The binder covers a patch of beta strands, connecting loops and a little helix on a Cupin 2 conserved barrel domain protein from the FCB group. Charged, polar and hydrophobic side chains share this surface.

Target sequence: MDDVQVSAWKALPVVEPAPGMARRLMSGKQAMLAWFEFEPGARVPWHRHENEQFTYVLQGRLRLRIGEEPSREVVLAAGDVVCIPANVPHEAEALEATVSLDVFSPPRQDWLS

The binder is a nanobody with three variable loops, CDR1 to CDR3, and it starts as: DVQLVESGGGLVQAGGSLRLSCAASGFTLSDYTTYWGRQAPGKGREWVSGIFRLLGRLAYASSVKGRFTISRDNAKNTLYLQMNNLKPEDTALYYCARPSDGREPSAYWGQGTQVTVSS

Modelled complex:
């Protein structure tokens, strides 16, 4: 019971990691949830990480470019979900004001320090 | 049916103020992200300010921060934009919007209200 965490998204600290976006997170030992809010046009630049990532769009539209040669482009609307495997490079752009929930496994340690 | 109806636009001198209203019907404003956008003549649509769903975080484009204030009245189901210290470059058709919330291809948009700022 000592590792049980109970909170609400509104009570968790907000960070603005880049222009036009806000992030809140809750991390366990094996996975992390992140709540993202994007202004239209906000971008996540091309990158990769060892974490497997799921992105679920709650409202809005998020364009993703995923992978190298060939890359694929997908647009996630509300209700859509994607799994990006570990170490697959990707970038994103919010085509509208967008709210998404991301899951990372293992947790993004670069966001915890 | 979802409808968004803007009002409150007009002609105003530079430095002046206007308050825009967006009456929403067919949905509860506070359940969704909603925002103001604008389109100047010969230009594309520009996001101005929004309120994000669930958590209510307010956000503003850098060009309007400190001059514009977004708000809503849940009892009237109405979104507002208070615009102060208006500049000629704020001249545009202002519209309110609800971003898409399903697999259907479109956001819902109002027809807009014209704001013209004279120098």
């Amino acid at each position: 019971m000592d590792d049980v965490q109970v909170s609400a998204w509104k009570a968790l600290p907000v960070v603005e990691p880049a222009p036009g976006m806000a992030r809140r997170l809750m991390s366990g030992k094996q996975a992390m949830l992140a709540w993202f809010e994007f202004e239209p046009g906000a971008r996540v630049p091309w990158h990769r990480h060892e974490n497997e990532q799921f992105t679920y769009v709650l409202q809005g539209r998020l364009r993703l470019r995923i992978g190298e040669e060939p890359s694929r482009e997908v647009v996630l609307a509300a209700g859509d979900v994607v799994c990006i495997p570990a170490n697959v490079p990707h970038e994103a752009e919010a085509l509208e004001a967008t709210v998404s929930l991301d899951v990372f496994s293992p947790p993004r340690q670069d966001w915890l320090s | 049916d979802v409808q968004l109806v803007e009002s409150g636009g007009g002609l105003v001198q530079a430095g002046g103020s206007l308050r825009l209203s967006c009456a929403a019907s067919g949905f509860t404003l506070s359940d969704y992200t909603t925002y103001w956008g604008r389109q100047a003549p010969g230009k594309g649509r520009e996001w101005v300010s929004g309120i994000f769903r669930l958590l209510g975080r307010l956000a503003y484009a850098s060009s309007v921060k400190g001059r514009f204030t977004i708000s809503r009245d849940n009892a009237k189901n109405t979104l507002y934009l208070q615009m102060n210290n208006l500049k000629p470059e704020d001249t545009a058709l202002y519209y309110c919007a609800r971003p898409s919330d399903g697999r259907e291809p479109s956001a819902y948009w109002g027809q807009g209200t014209q704001v013209t700022v004279s120098s």

Numbering runs sequentially along each chain, not by an antibody scheme. Each trial is compared with the parent sequence, meaning the best design so far. All structures and outcomes are computed predictions, untested by experiment.

Suppose the binder's arginine 57 changes to phenylalanine. Is that an upgrade for binding?

Prediction: No, a large downgrade. In CDR2, Arg57 rests against the target's Ala22 and forms a salt bridge with its Glu37. Phenylalanine has no charge to pair with glutamate, a likely reason why the variant cannot be placed reliably on the target.

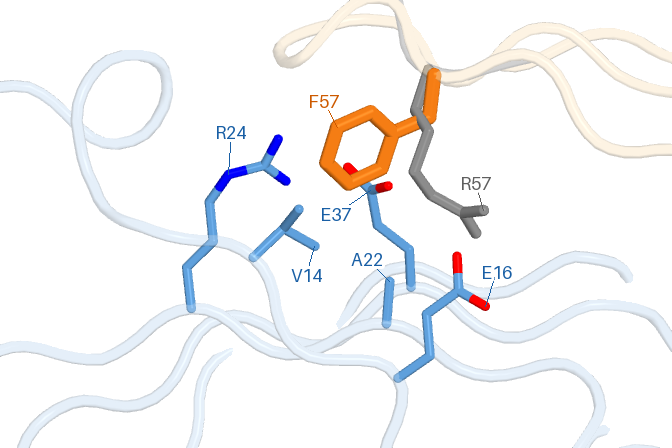
Arginine 57 (gray) to phenylalanine (orange), overlaid on the parent's pose, with target residues including Ala22, Arg24 and Glu37 in blue. Each close-up shows one of several predicted models, with close polar atoms joined by dashes; a bond that most other predictions lack is treated as absent in the text.

Does changing proline 99 to aspartate disrupt the binder's association with the target?

Prediction: No, association is essentially unaffected. Pro99 in CDR3 touches the target's Glu96. Aspartate hydrogen-bonds to the target's Gln59 but brings a like charge near Glu96. Elsewhere, binder Leu54 gains packing while Tyr32, Thr33 and Arg53 lose contacts, so the effects may cancel. Proline stays.

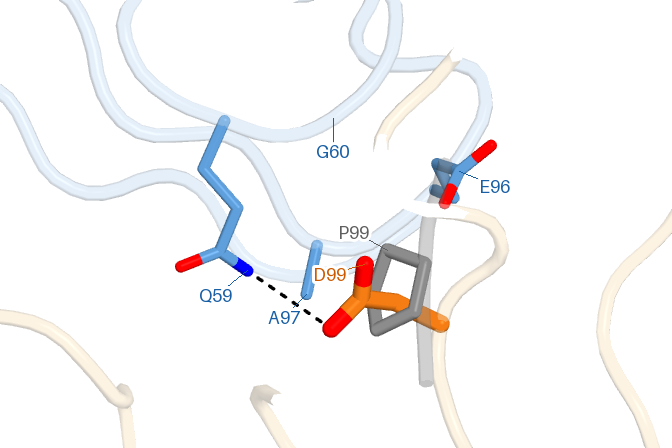
Proline 99 to aspartate, with target residues Gln59, Gly60, Glu96 and Ala97.

What is the binding outcome of changing tyrosine 32 to glutamine?

Prediction: Binding is about unchanged. Tyr32 in CDR1 lies against the target's Gln59, and glutamine substitutes a hydrogen bond to the same residue. The exchange appears even, and the parent sequence stands.

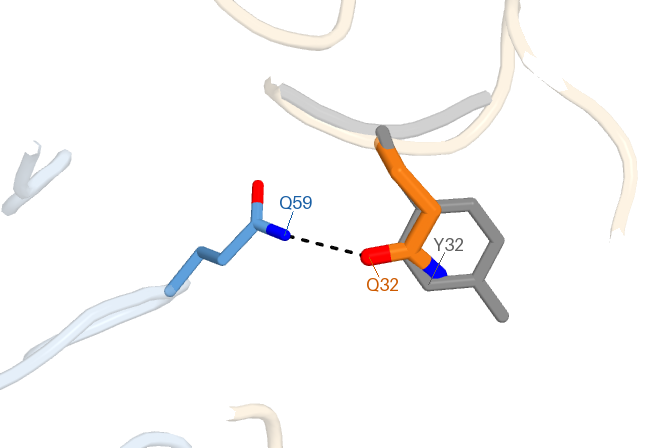
Tyrosine 32 to glutamine, beside the target's Gln59.

Would changing proline 99 to tyrosine strengthen the binder's grip?

Prediction: No, the modelled grip weakens. Tyrosine keeps the contact with the target's Glu96, packs against its Ala97 and hydrogen-bonds to that residue's backbone. Binder Tyr32, Thr33 and Arg53 lose contacts, but aspartate causes the same losses without penalty. The ring's bulk may matter, though the contacts do not settle it.

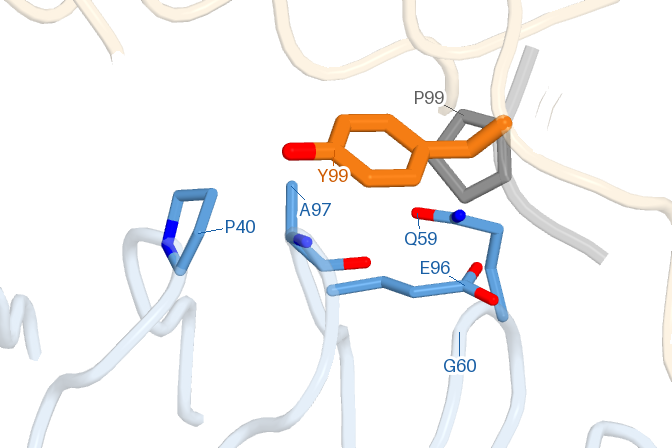
Proline 99 to tyrosine, with target residues including Gln59, Glu96 and Ala97.

How does changing leucine 55 to tryptophan affect the thermodynamic favourability of binding?

Prediction: It goes down. Leu55 in CDR2 nestles among the target's Trp9, Lys10, Arg24 and Trp35. Tryptophan reaches only Lys10, and binder Arg53 loses its hydrogen bond to the target's Leu58 backbone. The site seems to suit a compact hydrophobic group better than a broad ring.

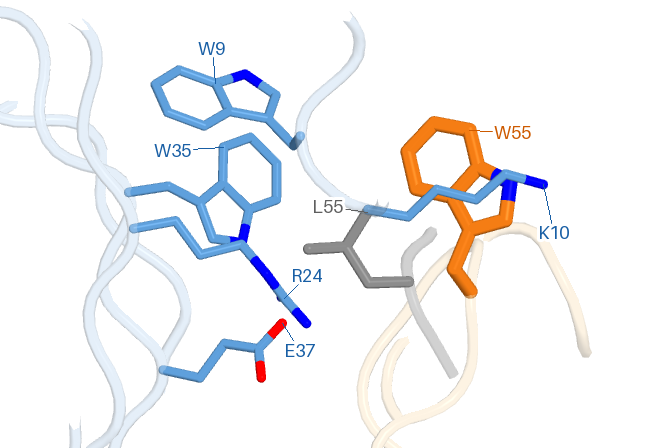
Leucine 55 to tryptophan, with target residues including Trp9, Lys10, Arg24 and Trp35.

Does the arginine 57 to histidine variant gain or lose affinity?

Prediction: It is expected to lose a great deal. Arginine's contacts with the target's Ala22 and Glu37 give way to an uncertain binding position. Histidine is shorter and mostly neutral, so this result, like that for phenylalanine, suggests a need for a long, positive side chain.

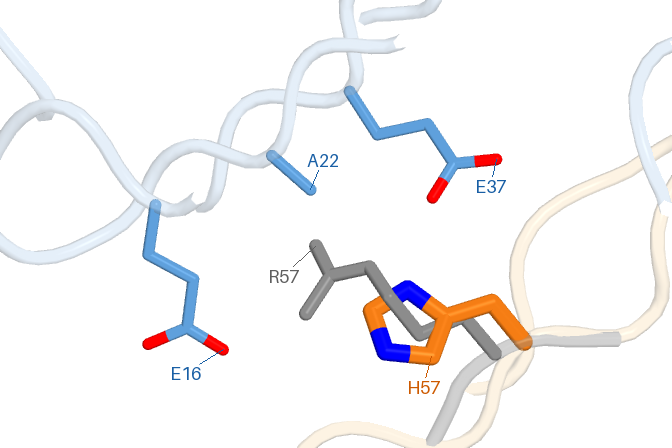
Arginine 57 to histidine, with target residues Glu16, Ala22 and Glu37.

Suppose alanine 107 changes to proline. Would that be an upgrade for binding?

Prediction: Yes, an upgrade. Ala107 in CDR3 only grazes the target's Glu96, whereas proline packs against it. Binder Pro99 loses its own contact there, and the backbone of binder Asp31 gains a hydrogen bond to the target's Gln59. Proline's ring may add contact or stiffen the loop. Pro107 joins the parent sequence.

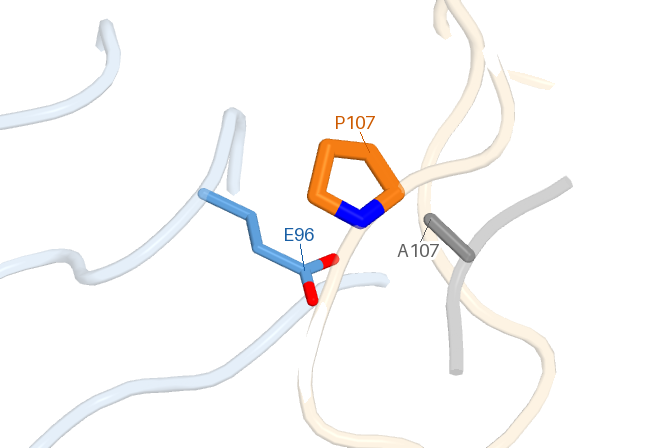
Alanine 107 to proline, beside the target's Glu96.

Does changing phenylalanine 52 to valine disrupt association with the target?

Prediction: Yes, severely. Phe52 in CDR2 lies across the target's Glu37, Phe38 and Glu39, and with valine no dependable arrangement of the complex emerges. Although hydrophobic, valine is probably too small to cover this stretch.

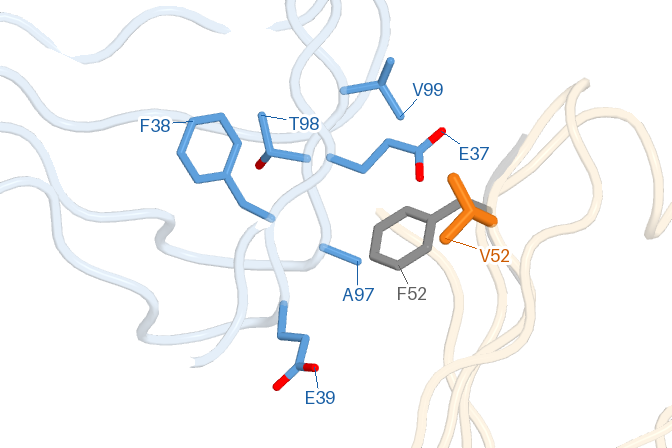
Phenylalanine 52 to valine, with target residues including Glu37, Phe38 and Glu39.

How does binding fare when proline 105 changes to glutamate?

Prediction: Binding improves. Either residue at this CDR3 position hydrogen-bonds through its backbone to the target's Arg61. The new contacts come from binder Arg103, which now touches the target's Val75 and hydrogen-bonds to its backbone. Removing proline may let the loop settle, and a negative charge near Arg61 could help, though no salt bridge appears. Glu105 is carried forward.

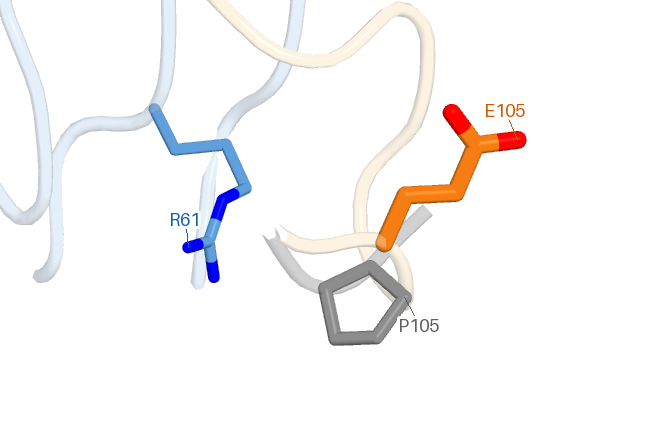
Proline 105 to glutamate, beside the target's Arg61.

Would changing arginine 53 to tryptophan strengthen the binder's hold?

Prediction: Yes, the modelled hold strengthens. In the parent sequence, Arg53 of CDR2 touches only the target's Gln59. Tryptophan also reaches its Trp35 and Leu58, although binder Pro99 loses a contact with Gln59. The broad ring plausibly buries more hydrophobic surface. Trp53 enters the parent sequence.

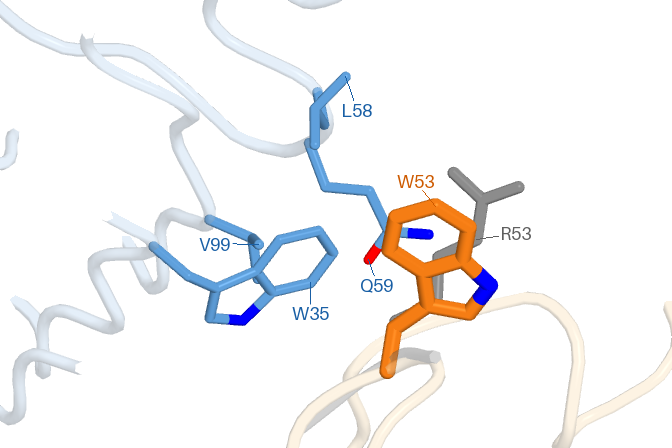
Arginine 53 to tryptophan, with target residues Trp35, Leu58, Gln59 and Val99.

How is the favourability of binding affected by returning proline 107 to alanine?

Prediction: It is essentially unaffected. Alanine now packs against the target's Glu96, as proline does. Proline's earlier advantage seems to depend on the surrounding sequence, which has since changed at positions 53 and 105. Pro107 is retained.

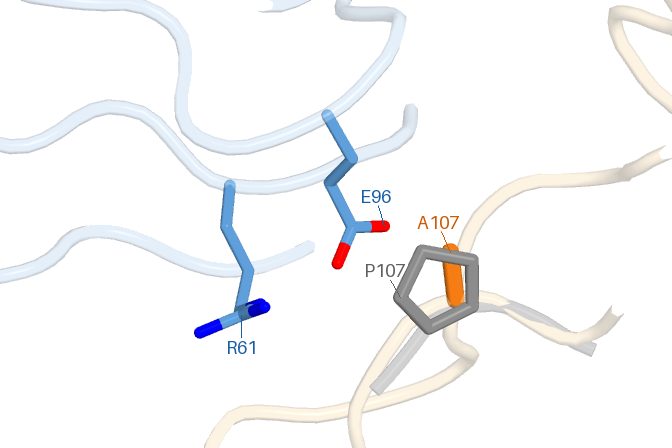
Proline 107 to alanine, with target residues Arg61 and Glu96.

Is affinity gained or lost on changing tryptophan 53 to serine?

Prediction: Computed affinity falls. Serine merely brushes the target's Glu37 and Gln59, giving up tryptophan's packing with Trp35, Leu58 and Gln59. A small polar side chain probably leaves that target patch uncovered.

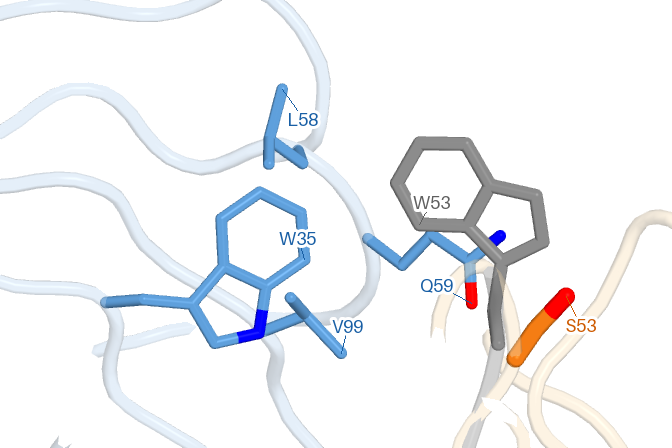
Tryptophan 53 to serine, with target residues Trp35, Leu58, Gln59 and Val99.

Suppose tryptophan 53 changes to histidine. Is that an upgrade for binding?

Prediction: No, a downgrade. Histidine keeps the contact with the target's Gln59 but misses its Trp35 and Leu58. Taken with arginine and serine, this suggests that a large hydrophobic face matters more than length or aromatic character alone.

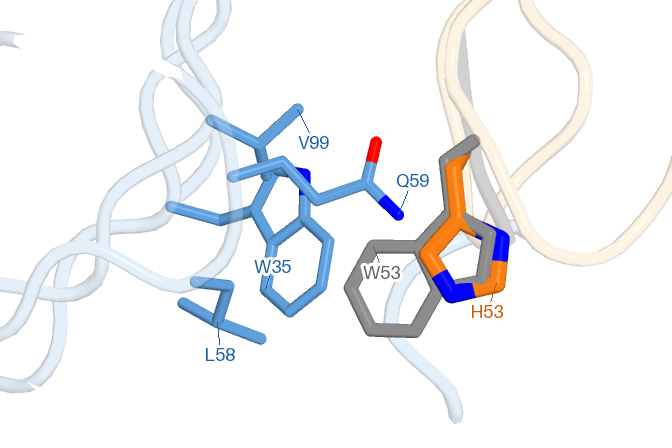
Tryptophan 53 to histidine, with target residues Trp35, Leu58, Gln59 and Val99.

Does changing phenylalanine 52 to glutamine disrupt association?

Prediction: Yes, it is greatly disrupted. Glutamine touches the target's Glu37 but loses its Phe38 and Glu39, and a new contact between binder Trp53 and target Val99 does not compensate. Since valine also fares badly, the broad, flat ring is probably what counts.

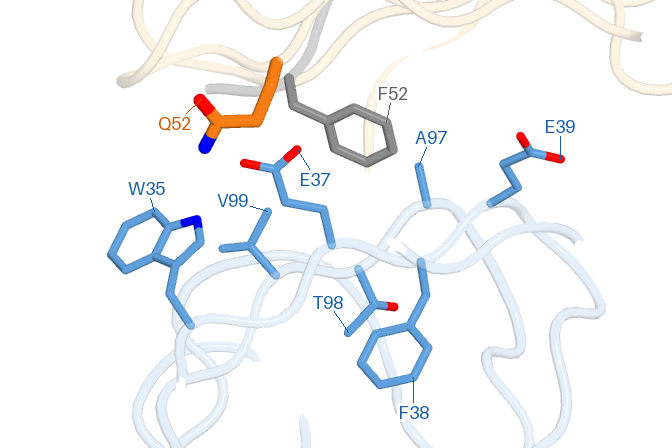
Phenylalanine 52 to glutamine, with target residues including Glu37, Phe38, Glu39 and Val99.

What is the binding outcome of changing serine 100 to tyrosine?

Prediction: Binding is impaired. Ser100 in CDR3 hydrogen-bonds to the target's Glu96 through both backbone and side chain. Tyrosine scarcely meets Glu96, and binder Arg103 loses its contacts with the target's Val75. The ring likely holds its hydroxyl too far out and displaces the loop.

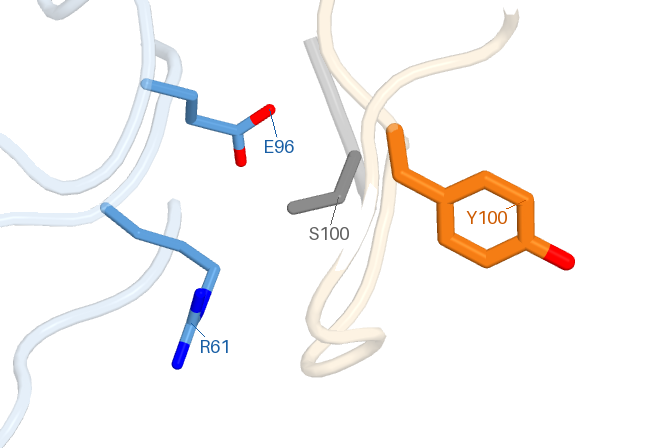
Serine 100 to tyrosine, with target residues Arg61 and Glu96.

Would changing leucine 54 to glutamate tighten the binder's grip?

Prediction: No, modelled binding stays roughly where it is. Both side chains at this CDR2 position lean on the target's Trp35, and binder Trp53 gains contact with its Val99. Glutamate's methylene groups may stand in for leucine while its charge faces water. The parent sequence keeps Leu54.

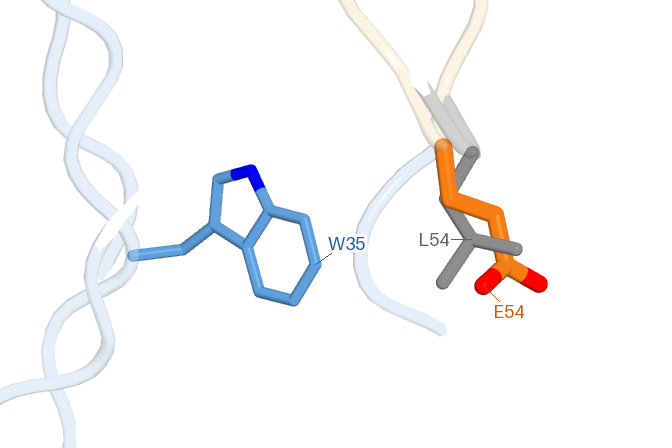
Leucine 54 to glutamate, beside the target's Trp35.

The best design combines arginine 53 to tryptophan, proline 105 to glutamate and alanine 107 to proline. It is predicted to be far better than the start, with a confidently modelled interface.

Final sequence: DVQLVESGGGLVQAGGSLRLSCAASGFTLSDYTTYWGRQAPGKGREWVSGIFWLLGRLAYASSVKGRFTISRDNAKNTLYLQMNNLKPEDTALYYCARPSDGREESPYWGQGTQVTVSS

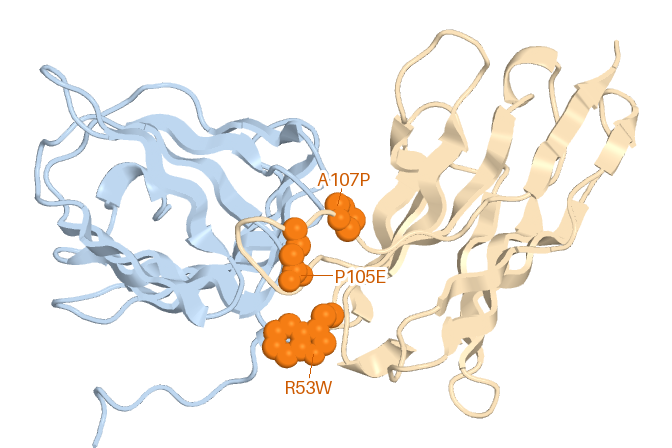
The whole final complex, with the target pale blue, the binder pale orange and side chains that differ from the start as orange spheres.

The predictions favour a CDR2 closely matched to the target in shape and charge. It needs a ring at 52 across the target's Glu37 to Glu39, tryptophan at 53 against its Trp35, Leu58 and Gln59, a compact leucine at 55 among its Trp9, Arg24 and Trp35, and arginine at 57 paired with its Glu37.

In CDR3, they favour a small hydrogen-bonding serine at 100 for the target's Glu96, and glutamate over proline at 105. Binder Arg103 pairs with target Asp80, binder Thr33 bonds to target Gln59, and binder Tyr35 and Trp47 cover target Pro40, though no trial changes these residues. Binder positions 32, 54 and, in the final setting, 107 tolerate the alternatives tried.

The predictions argue against removing the positive charge at 57, shrinking or removing the rings at 52 and 53, and placing bulky aromatics at 55, 99 or 100.